The target was 5-formyltetrahydrofolate cyclo-ligase from Leptospirillum, an enzyme of folate metabolism, and the binder was a miniprotein of 73 residues. Every structure and binding effect described here was predicted by computer, and none was measured in a laboratory.

The target sequence, which may cover one domain of the protein: MSPEDFLLTRESLLVREKQEMRRGLVARRDALPKEERKRHSLTAGNHALSLIRKVRLEREGSFALVIFLSFGSEIDTRPVISGLFAENSPDLLLLLPSLRRSKEIVLRPWRKDDPLTPGPFGILEPETRESVSPGEVDLFILPGVGFDRAGHRLGYGRGYYDRLLSRSGVGGLRAGLAFSEQVVPEIPSGPGDIPVQYLVTEKGWVACG

The starting binder: MSGEDLFRLLPKSKQKVFEAVMDIYDEFGEDISEDEFIALLRERFADDPIALALGIAQLRAYNRAERRRRRRR

Folding the sequences together gives this model.
């Protein structure tokens, strides 16, 4: 076996391991009782707001925050978003991902009372054509199927956020937001996987590492 | 019960639609017409009328939103 053949075989095994782990973790998340998911989403939302305030205090001026709108059995981000809108800080720019048919993410500002519409894959996004460069983002709140305490993130396998985060000039902090059931001892990772610095669950937030 | 309420209560159907739409764009590209897309959804969800209705409604809502974006100058 040549060195190149060995490396290709190793990459194939990593992909398979991730796929198997995704299936198991999605099944575990789907199995959480609906009322438990609702309660834990509220609690995690408060912890996410606490982390957002902490990071904002470390920065002067305007603050650009990316958050996601929850899909399927994902932790519900509406409590975080409601808290941000209630604070109504003029220095905060809230951005939502707009997943394009090309599978690339465009970041769009979302202001209170702005209309939302389904994107090409059914995820709600702002109707505006405005976009903000990922290089301007201070903090990304990221979804995931699984996380570990070192900050590795297992996404849905399509690389949307990893491609976004790998772009030149992107230096914002990253926080995972998930149920504690989605935290495992170790997530397999490779060179293209971008870790998070923080992890938020219903049990609190922690710095990874 | 409104269509929005049903949408919120059926996360499996939303996930099925997400995956089907992803696969259709992967296989047929971004330039597929609405009519062709609906035909593919009908084939894929022949035995799942809830997923079919959600997929068609979502596609039409997306296309209306894209027309609105293009008209705003």
């Amino acid at each position: 076996m040549s060195p190149e053949d060995f490396l290709l075989t190793r990459e194939s095994l990593l992909v398979r391991e991730k796929q198997e782990m995704r299936r198991g973790l999605v099944a575990r998340r789907d199995a959480l009782p609906k009322e438990e998911r609702k309660r834990h989403s509220l609690t995690a939302g408060n912890h996410a707001l606490s982390l957002i305030r902490k990071v904002r205090l470390e920065r002067e001026g305007s603050f650009a925050l990316v958050i996601f709108l929850s899909f399927g059995s994902e932790i519900d981000t509406r409590p975080v978003i409601s808290g941000l809108f209630a604070e109504n800080s003029p220095d905060l720019l809230l951005l939502l991902p707009s997943l394009r048919r090309s599978k690339e993410i465009v970041l769009r500002p979302w202001r209170k009372d702005d209309p939302l519409t389904p994107g090409p894959f059914g995820i709600l996004e702002p109707e505006t054509r405005e976009s903000v460069s990922p290089g301007e983002v201070d903090l990304f709140i990221l979804p995931g199927v699984g996380f570990d305490r070192a900050g590795h993130r297992l996404g849905y396998g399509r690389g949307y956020y990893d491609r976004l985060l790998s772009r030149s000039g992107v230096g914002g902090l990253r926080a995972g937001l998930a149920f504690s059931e989605q935290v495992v001892p170790e997530i397999p990772s490779g060179p293209g996987d971008i870790p998070v610095q923080y992890l938020v669950t219903e049990k609190g937030w922690v710095a990874c590492g | 019960m409104s269509g929005e309420d049903l949408f919120r209560l059926l996360p499996k159907s939303k996930q099925k639609v997400f995956e089907a739409v992803m696969d259709i764009y992967d296989e047929f590209g971004e330039d597929i017409s609405e009519d062709e897309f609906i035909a593919l959804l009908r084939e894929r969800f022949a035995d799942d009328p809830i997923a079919l209705a959600l997929g068609i409604a979502q596609l039409r809502a997306y296309n209306r939103a894209e027309r609105r974006r293009r008209r705003r100058r």

The site combined aromatic side chains, including the target's Phe71, Phe121 and Tyr160, with basic ones such as Arg101, Lys103 and Arg158. The binder's first helix laid Phe18, Val21, Met22 and Tyr25 against target Phe121, while its third helix ran along the target's stretch from Thr117 to Gly122 and on toward Arg129. Each mutation was made on the best design so far, which I will call the working design.

We began in the third helix with A65E, and the predicted effect was strongly negative. The binder's Ala65 had rested against target Thr117, but with glutamate there, the complex could no longer be modelled with confidence. That left no new contacts to interpret. Plausibly, a spot that suited a methyl group had no room for a long, charged side chain, and the nearby target Glu127 may have repelled it. The starting sequence remained the working design.

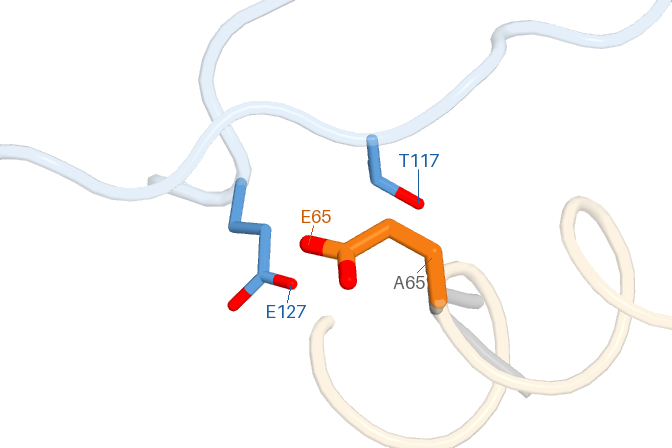
A65E laid onto the earlier design's pose near target Thr117 and Glu127, with the old side chain in gray, the new one in orange and target residues in blue. These views use one predicted model apiece and draw its polar contacts as dashes; a bond that most other predictions lack is treated as absent in the text.

M22A, in the first helix, left predicted binding about where it was. The binder's methionine had reached target Lys103, Phe121, Arg158 and Tyr160, whereas alanine touched only Phe121 and Arg158. You might expect trimming such a well-connected side chain to be costly, but its extra reach apparently added little. Met22 stayed.

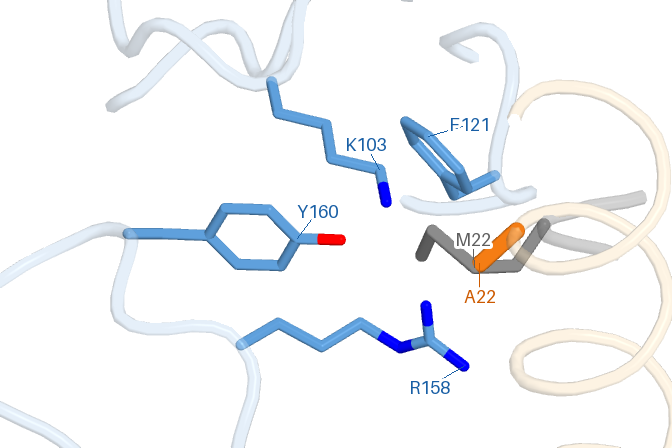
M22A with target Lys103, Phe121, Arg158 and Tyr160.

With F7D, the design became a better predicted binder. Phe7, early in the binder's first helix, had no stable partner, while aspartate lay against target Lys34 and formed a salt bridge with it. Other contacts shifted too. Binder Gln15 met target Val26 and binder Phe18 met target Tyr156, while the binder's Met22, Tyr62 and Glu66 lost their respective contacts with target Lys103, Arg101 and Arg100. The gain could have come from the new charge pair, the resettling of the binder, or both. This became the working design.

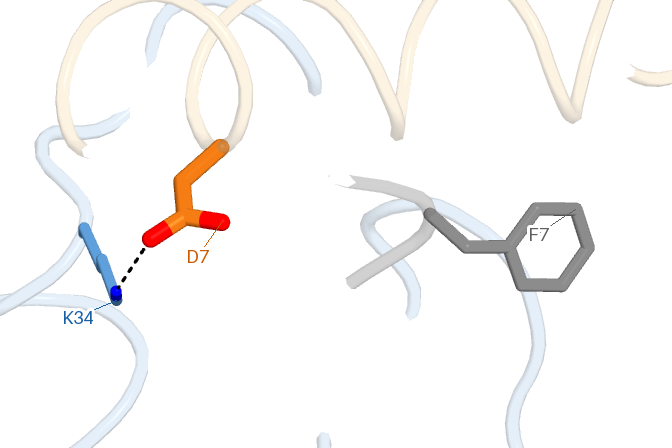
F7D beside target Lys34, with the old binder laid onto the new pose.

In the loop after the first helix, E30D made no real difference to the modelled interaction. The binder's Glu30 had leaned on target Arg101 and hydrogen-bonded to it through its own backbone. The shorter aspartate made a salt bridge with that arginine instead. One way of holding Arg101 seemed as good as the other, and Glu30 was retained.

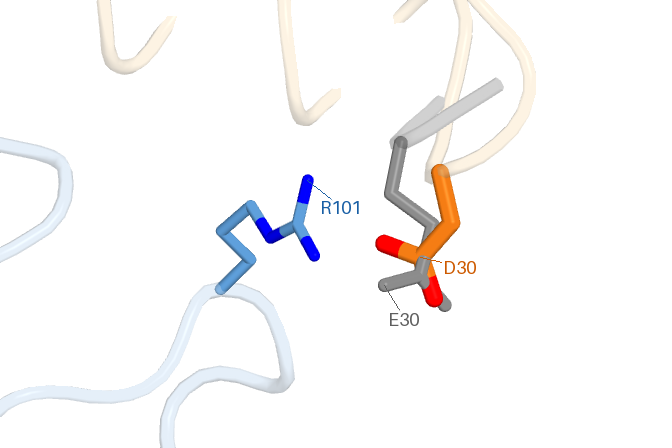
E30D next to target Arg101.

R73A, at the binder's C-terminus, was level with the working design by the score. Arg73 had lain against target Arg129, putting positive charge beside positive charge, and alanine only grazed that residue. Any relief from repulsion may have been offset by lost contact, or the tail may simply have mattered little. The mutation was not kept.

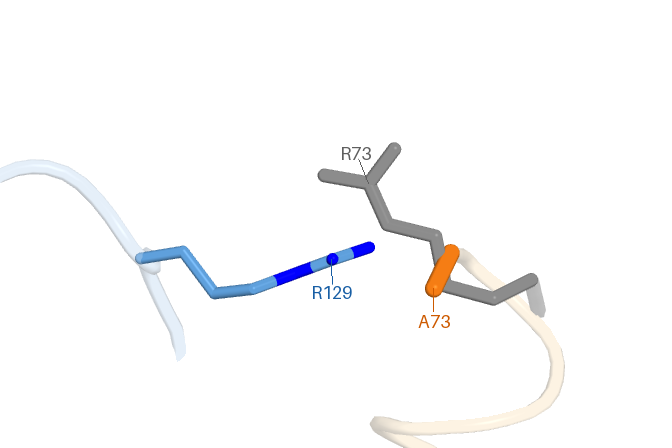
R73A near target Arg129.

Back in the first helix, the design carrying D23S was predicted to bind more weakly. The binder's Asp23 had formed a salt bridge with target Arg158, and serine, short and uncharged, scarcely reached it. Binder Arg69 picked up hydrogen bonds to the backbone of target Pro126 and Glu127, but these did not make up the difference. The likely lesson was that Arg158 favored an acidic partner here, and Asp23 stayed.

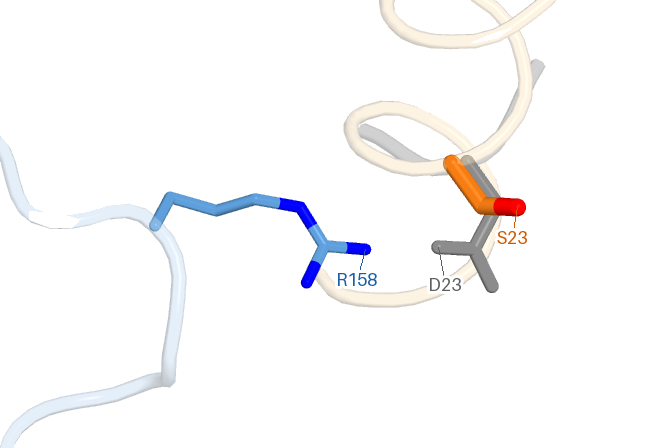
D23S facing target Arg158.

The modelled interaction got stronger with Q15H. The binder's Gln15 had sat against target Val26 and Tyr156 and hydrogen-bonded to target Arg29. Histidine kept Val26 and Tyr156 as neighbors but gave up the hydrogen bond, and at the other end of the interface binder Arg69 lost its salt bridge to target Glu125. Those losses do not explain an improvement. Perhaps the flat, less flexible imidazole ring fitted between a valine and a tyrosine better than the amide had. His15 joined Asp7 in the working design.

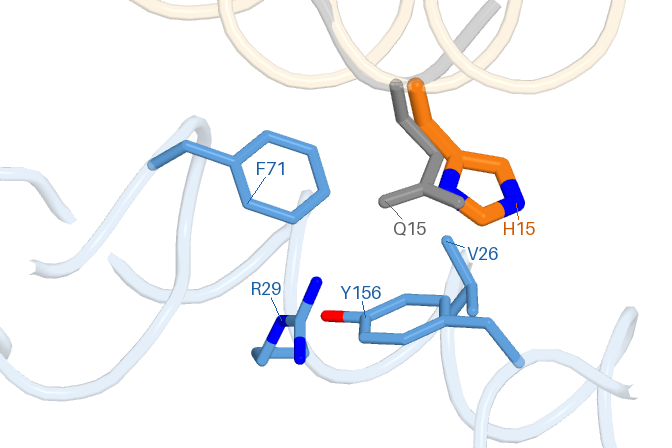
Q15H among target Val26, Arg29, Phe71 and Tyr156.

Y25D gave a poorer predicted binder. Tyr25, in the binder's first helix, had lain against target Arg101 and Phe121. Aspartate still touched both and added a salt bridge to Arg101. Meanwhile, the backbone of binder Gly29 hydrogen-bonded to that arginine, and binder Arg69 regained its pairing with target Glu125. On paper this looked attractive, but a small carboxylate probably could not replace the broad surface that a ring offers to a phenylalanine and an arginine. Tyr25 was kept.

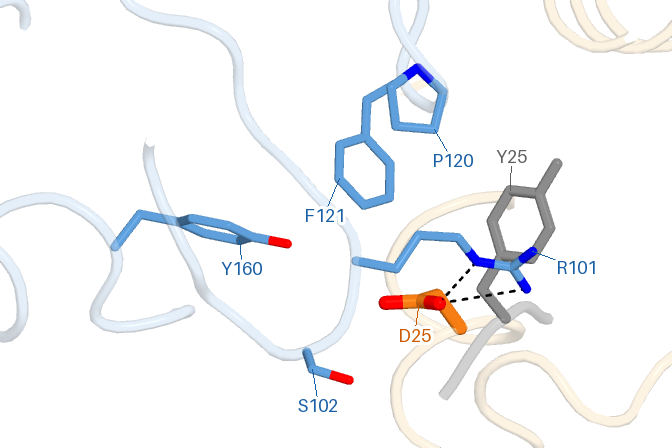
Y25D with target Arg101, Ser102, Pro120, Phe121 and Tyr160.

For P11N, the predicted effect was positive. Proline and asparagine at this position in the binder's first helix both touched target Ser73, so the informative changes lay around them. Binder Glu4 now met target Pro33 and hydrogen-bonded to the backbone of Lys34, and binder Asp7 formed a salt bridge with target Arg37, while binder Lys14 lost touch with target Gly72. Proline cannot donate a backbone hydrogen bond and tends to distort helices, so replacing it may have let the start of this helix settle against the target. The working design now carried F7D/P11N/Q15H.

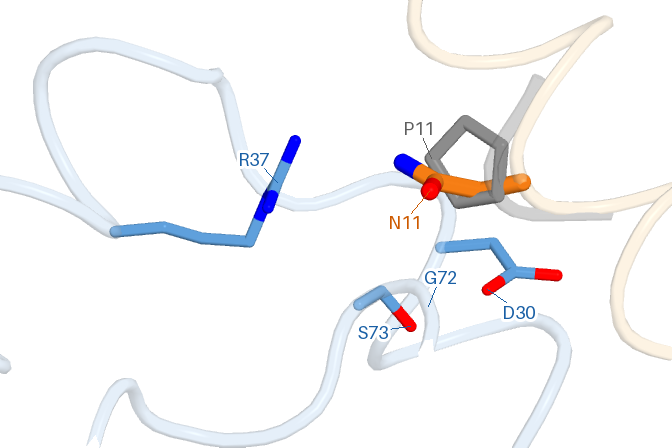
P11N near target Asp30, Arg37, Gly72 and Ser73.

R69L, toward the end of the third helix, had no clear effect on predicted binding. The binder's Arg69 had been close to target Arg108 and Arg129, an arrangement that looked repulsive. Leucine removed the charge and rested on target Glu127, yet brought no benefit, which suggested that the repulsion had cost little. Arg69 remained.

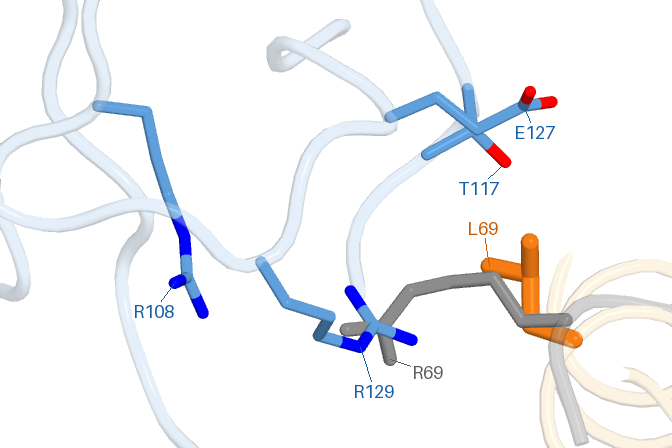
R69L with target Arg108, Thr117, Glu127 and Arg129.

Y25R was inferior to the working design by the score. Like the binder's tyrosine, arginine touched target Arg101 and Phe121. It also reached target Pro120 and hydrogen-bonded to its backbone, but it brought a positive charge up against Arg101. Elsewhere, binder Asn11 met target Asp30, and binder Ala65 came away from target Pro118. Repulsion may have contributed, but aspartate had also lowered the prediction here. The simplest reading of both results was that the position favored an uncharged aromatic ring, and Tyr25 stayed.

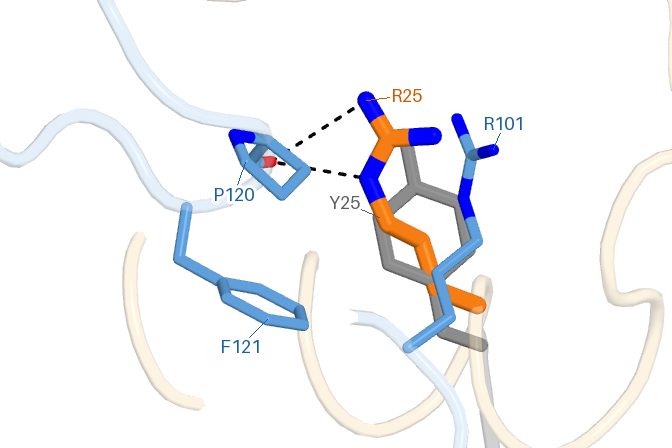
Y25R beside target Arg101, Pro120 and Phe121.

After D5E, predicted binding was essentially unchanged. Neither aspartate nor glutamate at this position near the binder's N-terminus made lasting contact with the target. Lengthening the side chain while keeping its charge gave the interface little to respond to, and Asp5 was retained.

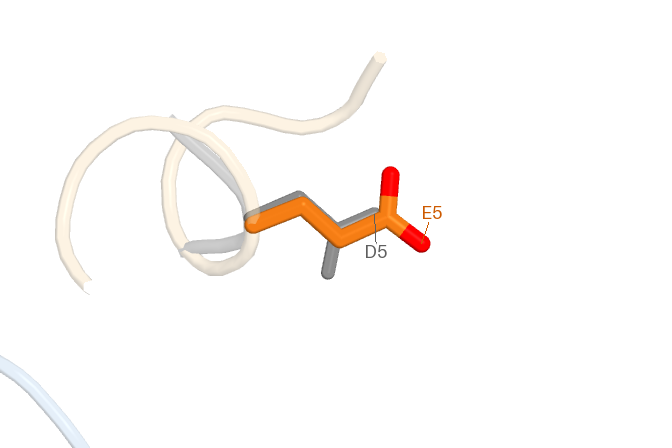
D5E, with no target residue close enough to be drawn.

R69H was neither a better nor a poorer predicted binder. Where the binder's arginine had placed its charge near target Arg108 and Arg129, the largely neutral histidine lay against Arg129. As with leucine, easing the charge conflict earned nothing, so the working design stood.

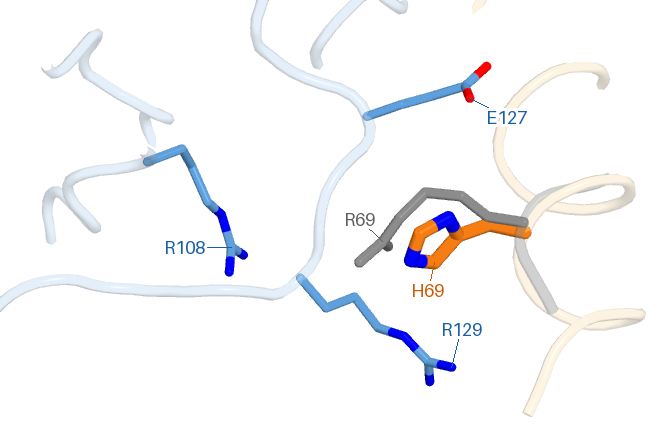
R69H near target Arg108, Glu127 and Arg129.

The predicted effect of R69Y was likewise neutral. Tyrosine replaced the binder arginine's like-charge encounters with a contact to target Arg129, and binder Glu66 gained a salt bridge to that same residue. Aromatic rings often pair well with arginine, but at this edge of the interface the pairing apparently counted for little. The mutation was set aside.

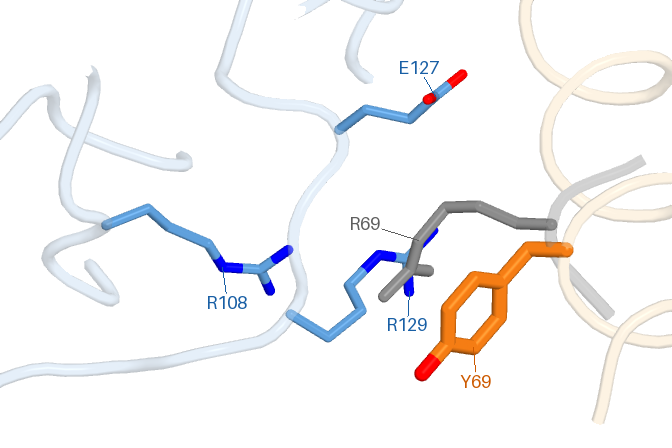
R69Y with target Arg108, Glu127 and Arg129.

R69D reversed the charge, and the modelled interaction held about steady. Instead of an arginine crowding target Arg108 and Arg129, the binder now had an aspartate that formed a salt bridge with Arg129 and hydrogen-bonded to it through its own backbone. Basic, acidic, aliphatic and aromatic residues had all fared alike here, perhaps because water screened this peripheral position. Arg69 stayed in place.

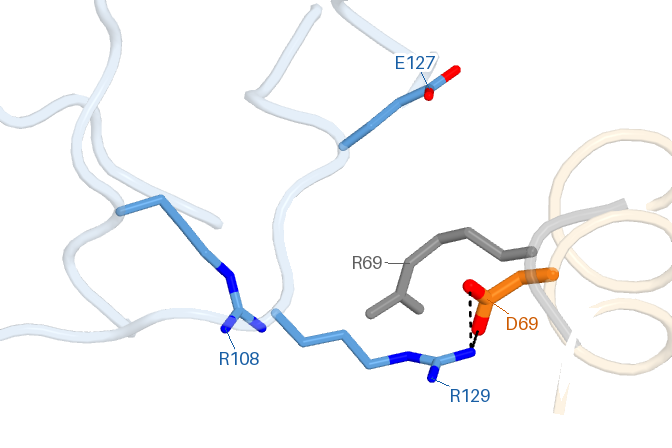
R69D beside target Arg108, Glu127 and Arg129.

D7F restored the original residue, and this design was predicted to bind about as tightly as the working design. The binder's Asp7 had been touching target Lys34 and forming a salt bridge with Arg37. Phenylalanine, which had lacked a partner at the outset, now lay against both, presumably along their hydrocarbon stems. With Asn11 and His15 present, the helix may have been seated well enough for either side chain to serve. The earlier benefit of aspartate therefore seemed to depend on the surrounding sequence. Asp7 was kept.

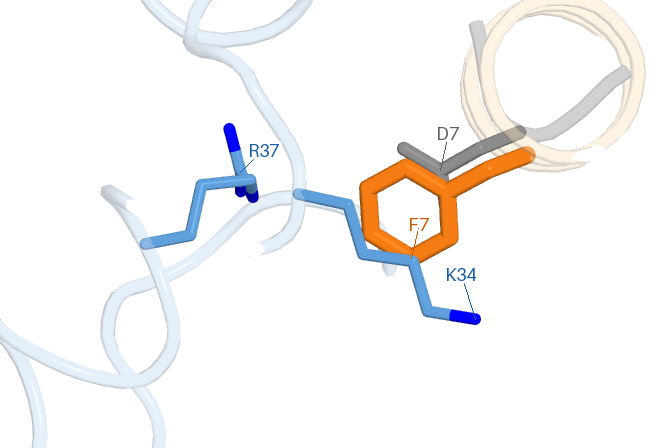
D7F against target Lys34 and Arg37.

Next door, R8H came out about even by the score. The binder's Arg8 had touched target Ala31 and hydrogen-bonded to its backbone. Histidine did both and added a hydrogen bond to the backbone of target Leu32. Either polar side chain seemed able to satisfy this stretch of backbone, and Arg8 remained.

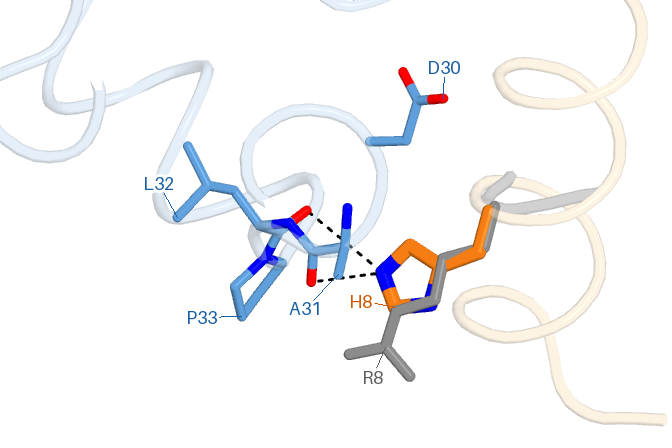
R8H with target Asp30, Ala31, Leu32 and Pro33.

E4D did not appreciably move the predicted affinity. The binder's Glu4 had rested on target Pro33 and Lys34 and hydrogen-bonded to the Lys34 backbone. Aspartate kept that bond and the Pro33 contact but no longer lay along Lys34, while binder Arg8 gained a contact with target Asp30. The preserved hydrogen bond may explain why the shorter acid was tolerated. Glu4 stayed.

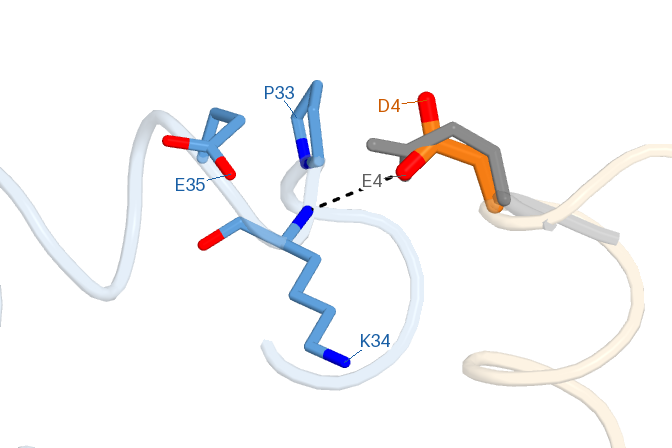
E4D near target Pro33, Lys34 and Glu35.

The best design overall was therefore F7D/P11N/Q15H. It was a far better predicted binder than the starting sequence, its interface was modelled with confidence, and all of its mutations lay in the first helix.

Its sequence: MSGEDLDRLLNKSKHKVFEAVMDIYDEFGEDISEDEFIALLRERFADDPIALALGIAQLRAYNRAERRRRRRR

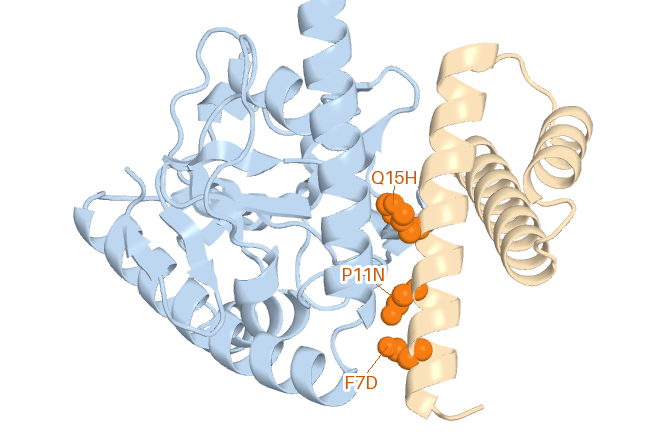
The final complex, with the target in pale blue, the binder in pale orange and the side chains that differ from the start as orange spheres.

So what did this target want? The predictions favored a first helix that presented a nonpolar face to target Phe71, Phe121 and Tyr156. The binder's Phe18 and Val21 belonged to that face but were never varied, and Met22 could shrink to alanine. The clearest preferences were for tyrosine over charged residues at binder position 25, against target Arg101 and Phe121, and for an acid at position 23, opposite target Arg158. Binder Asp26 also paired with target Lys103 and Arg158, though it went untested.

Earlier in that helix, the predictions favored histidine at 15, beside target Val26 and Tyr156, and asparagine over proline at 11. With those in place, position 7 accepted either aspartate or phenylalanine against target Lys34 and Arg37, while polar residues at 4 and 8 bonded to the target's backbone. In the third helix, binder Gln58, Tyr62 and Ala65 followed the target from Pro118 to Gly122, and position 65 probably needed to stay small. Binder positions 5, 30, 69 and 73 were indifferent to the changes tried.

The things to avoid, by these predictions, were glutamate at 65, either charge at 25, and loss of the acid at 23. Nor did they favor adding salt bridges for their own sake, since new ones at 30 and 69 gained nothing, and the one at 25 could not make up for the missing tyrosine.